# Reshaping a minibinder against a GntR-type domain

The target was an HTH gntR-type domain-containing protein from Streptosporangiales. Its site combined a helical patch with two strands and neighbouring loops, and the binder was a helical protein of 76 residues.

Target sequence: MPRWVQVYEILKEQIESGELAPGDQVPSVLRLQQMYGIATATGQKVHRALRQDGLIRTEPGMGSFVVDRAG

Starting binder: SARRRELIKQILPIYRPAAADFRAENGDELDIDATKRLQQVALDRLRATGDPDLVRVFQALAQEYLPTMAFIQANQ

The predicted pose of the binder on its target:
């Protein structure tokens, strides 16, 4: 299993369980590197996948936040 | 925290229009300098509300965002 998928699944589970609640800030790419040791491009891939799946919304200049959506 | 989340919900309706206006004038892809200018425009609008908690939370978010951009740029 690719490392980015492992990190993606961790964050997705936190969102689905409510550990990361709607409106909560998602760890930044820099923070993901600090937490999981993943490269910059890998962290960007995690964020992109979460956005594509409708789990987070990115506010340029401010951060990425959990969306209030089913599923 | 719940308080931080509540404050972010109050910041977003001010930030999003500022960001939309800025990107209409400057393009959708923002480099670090443009991002700083957007952040300052948004900060000025938040200060106008008179609520220092919104300013404090936004400043923290804005400050945290810039090192991430720099980190990404340095590792391209």

All structures and changes in binding were computed, and none was checked by experiment. Each mutant was built on the running best and compared with it.

## Helix 1 and the target's strands

I8L, in the binder's first helix, was predicted to diminish binding. Leucine lay against target F65 as isoleucine had, but binder R5, E64 and I72 lost contacts with target G23, Q25 and Q44, respectively. The altered branching may have shifted the fit.

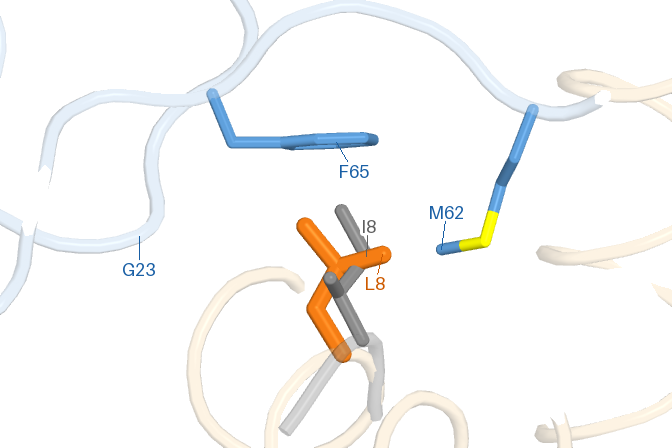
I8L beside target G23, M62 and F65, with the old side chain gray, the new one orange and target residues blue. The close-ups each come from a single predicted structure, whose polar contacts are dashed; the discussion ignores those that don't recur across predictions.

L12H in helix 1, paired with L38W in helix 2, came out behind in the prediction. Histidine kept leucine's contacts with target E59 and M62 and added F65, while tryptophan only grazed the target's P60 and G61. Binder E64 lost its hydrogen bond to target Q25. A polar ring may suit M62 poorly, though this pair could not assign the blame.

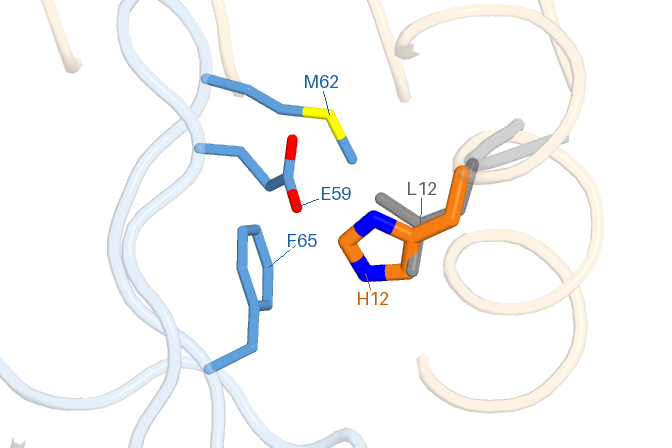
L12H with target E59, M62 and F65.

## The edges of the interface

A19L and F71L together were predicted to boost binding. In helix 1, L19 reached target P60, which alanine had not steadily touched. In helix 3, L71 kept target L30 but gave up phenylalanine's contacts with Q33 and T40. New nonpolar packing on the proline ring was a plausible benefit, although neither replacement was tested alone. Both entered the running best.

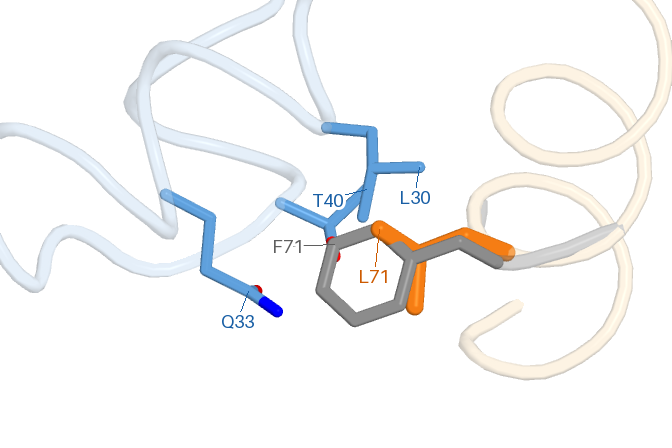
F71L with target L30, Q33 and T40.

Combining I32Y with the reversal L71F left predicted affinity about the same. Position 32, in helix 2, had no lasting target contact either way. F71 regained target Q33 and T40, while binder R16 lost its packing against target R57, and binder T68 against target V29. The larger ring offered no evident advantage, and L71 stayed.

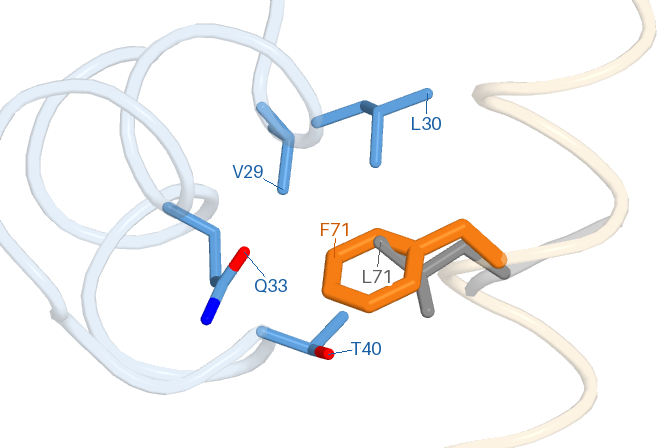
L71F with target V29, L30, Q33 and T40.

D51N was predicted to be tolerated, without gain. Neither side chain at this binder loop position engaged the target steadily, which probably explains why removing the charge mattered little.

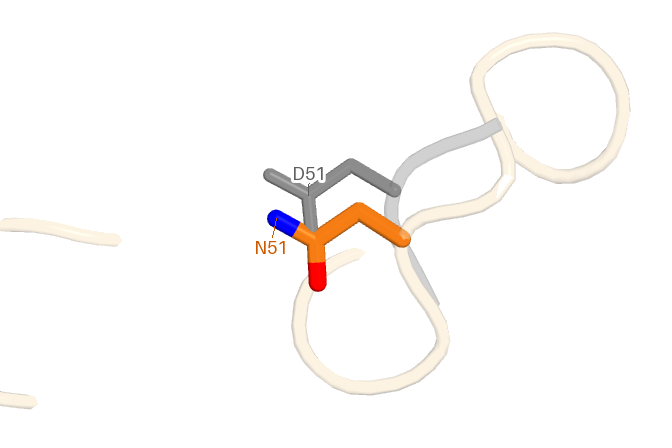
D51N, with no target residue near enough to draw.

## Around target M62

The mutant carrying F58Y and L61W, both in helix 3, was expected to be a much weaker binder. Y58 still met target M62, and W61 kept M62 and F65 but lost Q25. Binder E64 gained a hydrogen bond to target S28, yet binder K9 lost its salt bridge to target D68, and binder Y15 and R16 stopped packing against target E59. The added bulk may have pushed helix 1 out of place.

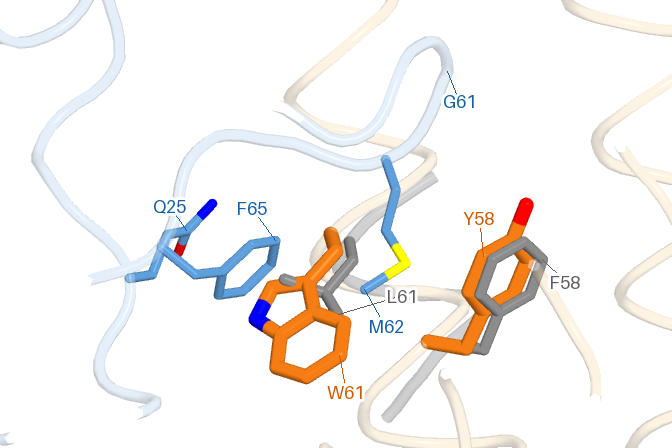
L61W and F58Y with target Q25, G61, M62 and F65.

L12P was predicted to be severely damaging. Leucine had rested against target E59 and M62, whereas the mutant could not be placed reliably on the target. Proline lacks the backbone NH needed for helical hydrogen bonding, so it probably disrupted helix 1.

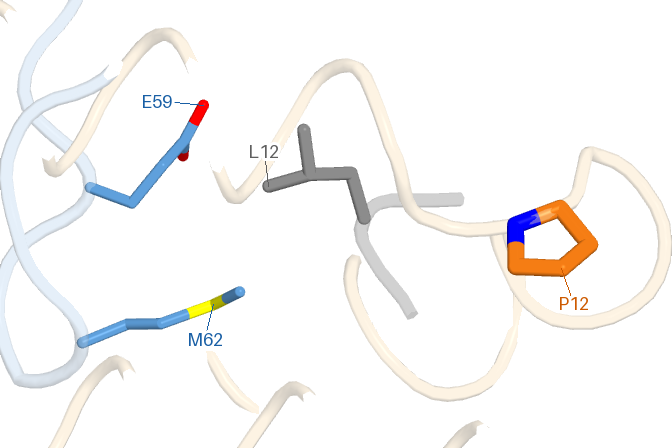
L12P laid onto the earlier design's pose, with target E59 and M62.

## Contacts with the target's loops

Predicted affinity was lower with K9R and L30I. In helix 1, K9 had formed a salt bridge with target D68, but arginine merely brushed target P22. In a binder loop, L30I removed a faint contact with target P60. The lost bridge seemed the likelier cause, since keeping a charge need not preserve its geometry.

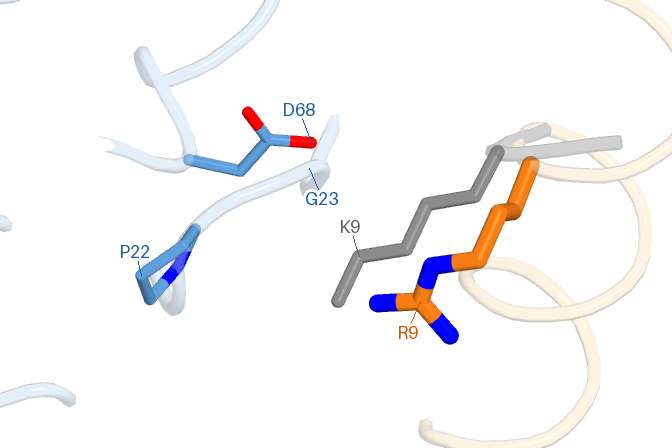
K9R with target P22, G23 and D68.

Y65I, in helix 3, made little difference to predicted binding. Tyrosine had covered target P60 through G63 and hydrogen-bonded to the G61 backbone, while isoleucine touched only G61 and M62. The contacts did not explain why this loss was tolerated. Y65 was retained.

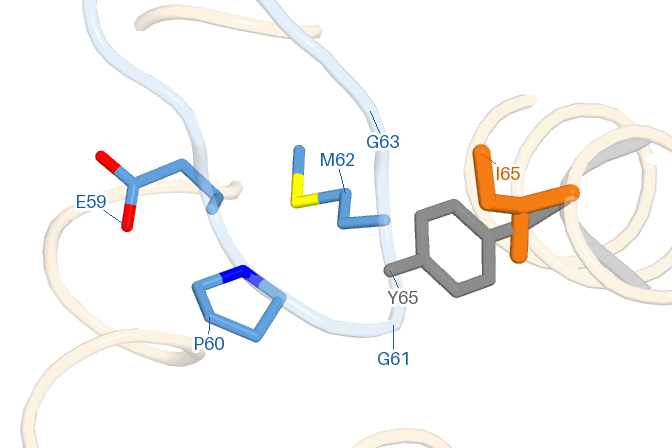
Y65I with target E59, P60, G61, M62 and G63.

R5M came out behind in the prediction. Near the start of helix 1, arginine had lain along target A21, P22 and G23 and formed a salt bridge with D24. Methionine touched G23 and D24 but could not pair with the acid, suggesting that positive charge was useful here.

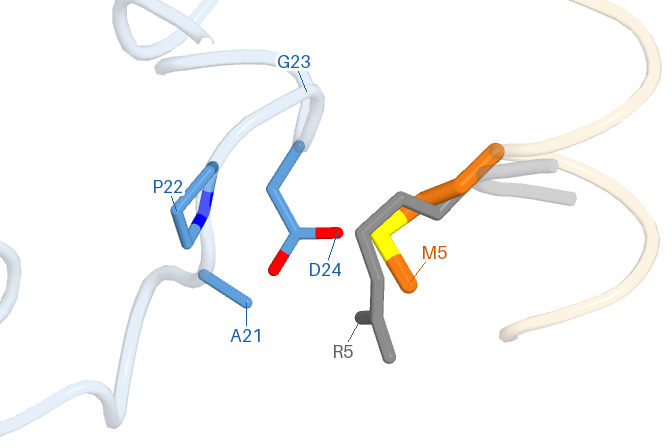
R5M with target A21, P22, G23 and D24.

The same replacement farther along that helix, R23M, was predicted to be neutral and was not kept. A marginal contact with target P60 disappeared, as did binder R16's packing against target R57. Unlike R5, this arginine had no salt bridge with the target to lose.

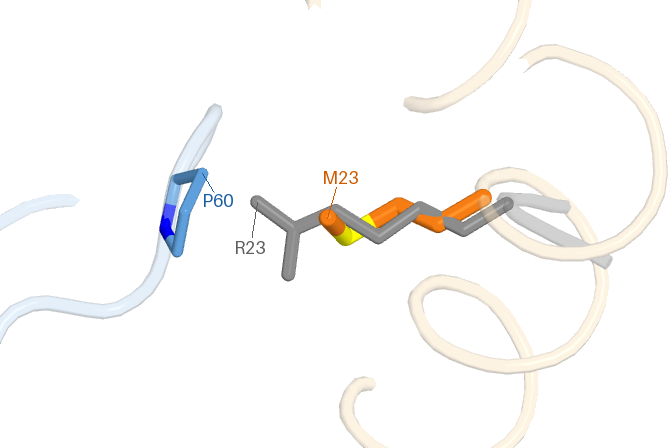
R23M with target P60.

## Along helix 3

L61S with L71F was predicted to diminish binding. Serine scarcely reached target Q25, M62 and F65, where leucine had nestled. F71 spread over target V29, L30, Q33 and T40, while binder T68 lost target V29 and binder I72 lost target Q44. Binder R5 gained packing against target D24. Since L71F had appeared in a neutral mutant, the lost nonpolar bulk at 61 was the stronger suspect.

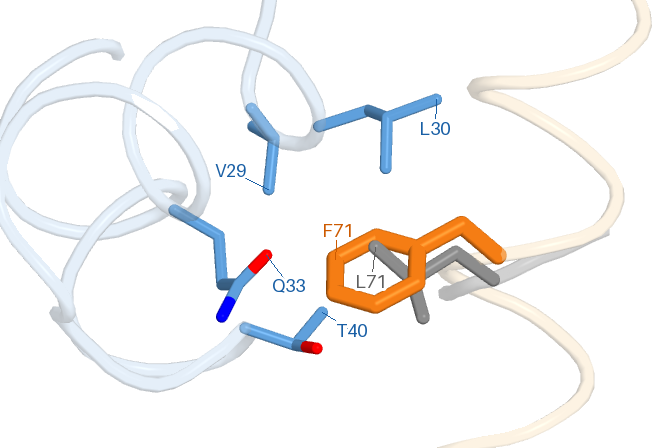
L71F with target V29, L30, Q33 and T40.

F58L left predicted affinity essentially unchanged and was not adopted. Leucine took over the contact with target M62, while binder L30 and Q39 gained packing against target P60 and G61, respectively. An aromatic ring appeared unnecessary here.

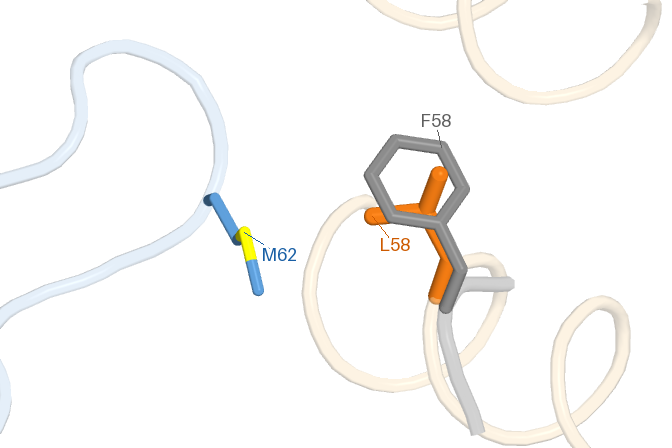
F58L with target M62.

P67E was predicted to be advantageous and joined the running best. Both side chains only skimmed target L30. Nearby, binder E64 took over from T68 in hydrogen-bonding to and packing against target S28, and binder R16 lost its packing against the like-charged target R57. Removing proline may have let helix 3 settle more favorably, as glutamate made no new contact itself.

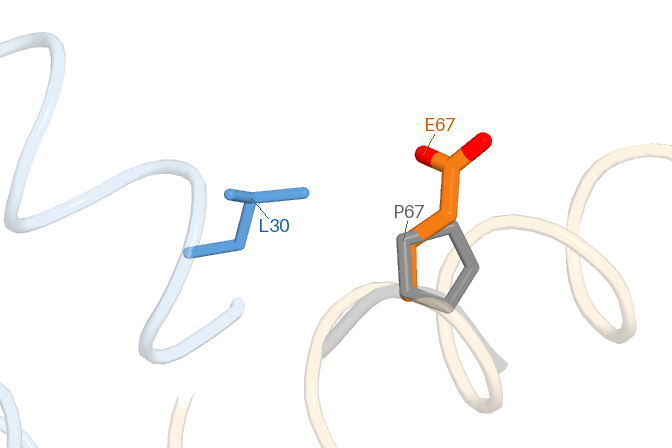
P67E with target L30.

## Around the P60 turn and the flanking contacts

With L19I and T68I, the design was expected to be a weaker binder. I19 met target E59 instead of P60, while I68 kept threonine's contacts with target V29 and L30. Binder L30 gained target P60, but binder R5 lost target A21 and G23, and binder Y15 lost target G61. Isoleucine's branch near the backbone may have unsettled helix 1, though either replacement could have contributed.

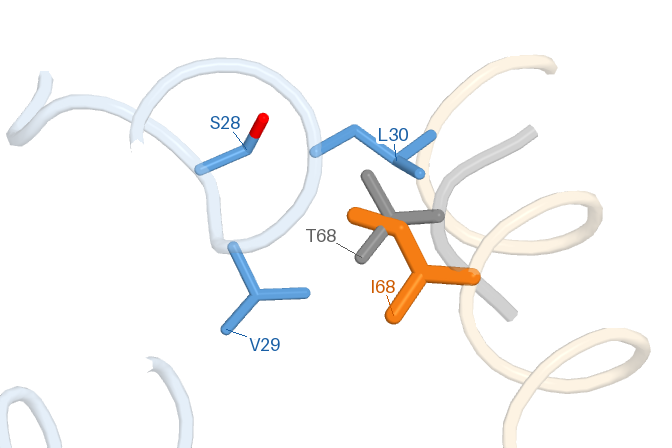
T68I with target S28, V29 and L30.

L38W, now alone, was predicted to be tolerated but no better, and was not kept. Tryptophan turned a slight touch on target P60 into a hydrogen bond to its backbone, while binder Y15 stopped packing against target E59, P60 and G61. Gain and loss may have cancelled. This pointed toward L12H as the earlier pair's problem, although the background had changed.

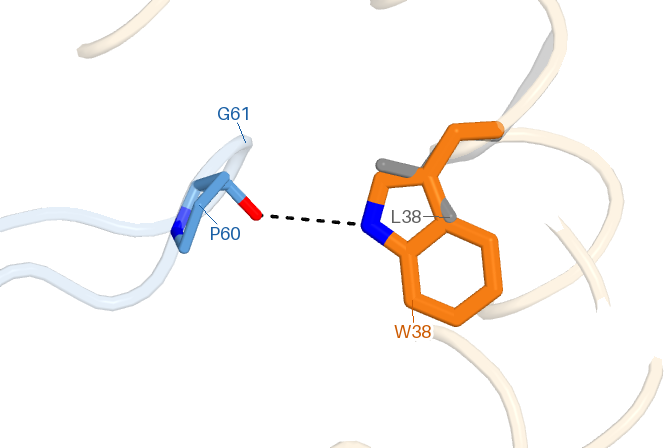
L38W with target P60 and G61.

I8H came out level in the prediction and was left out. Histidine kept the contact with target F65 and added a hydrogen bond to the G23 backbone, while binder R5 and R16 gained packing against target P22 and R57, respectively. The new bond may have offset a poorer fit, compensation that leucine's side chain could not offer.

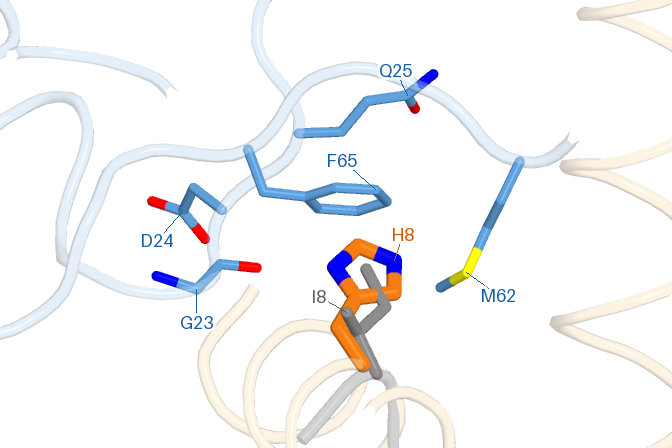
I8H with target G23, D24, Q25, M62 and F65.

## The interface as a whole

The overall best design carried A19L, P67E and F71L. Its predicted affinity was much higher than that of the start, and its interface was modelled with confidence.

Final binder: SARRRELIKQILPIYRPALADFRAENGDELDIDATKRLQQVALDRLRATGDPDLVRVFQALAQEYLETMALIQANQ

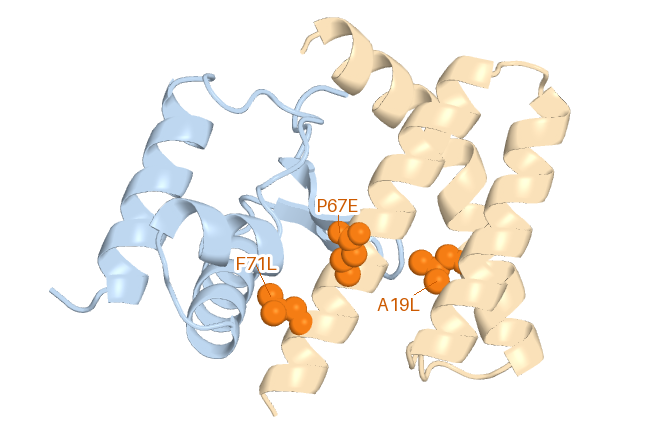
The final complex, with the target pale blue, the binder pale orange and side chains that differ from the start as orange spheres.

The predictions favored a mostly nonpolar cradle for target M62 and F65, built from binder I8, I11, L12, F58 and L61. Leucine appeared well sized at 12 and 61, whereas 58 accepted phenylalanine or leucine. Binder Y15, L19, Q39 and Y65 surrounded the target's P60–G61 turn with packing and backbone hydrogen bonds, though 65 also tolerated isoleucine. Binder T68, L71 and I72 covered the helical patch around target V29 and L30, with no evident need for a ring at 71.

At the rim, the favored design placed arginine at binder 5 against target D24, kept lysine at 9, paired binder R16 with target E59, and used binder E64 to hydrogen-bond with target Q25 and S28. The predictions argued against proline at 12 or 67, leucine at 8 and loss of charge at 5, and, less certainly, against histidine at 12 and much larger or smaller side chains at 61.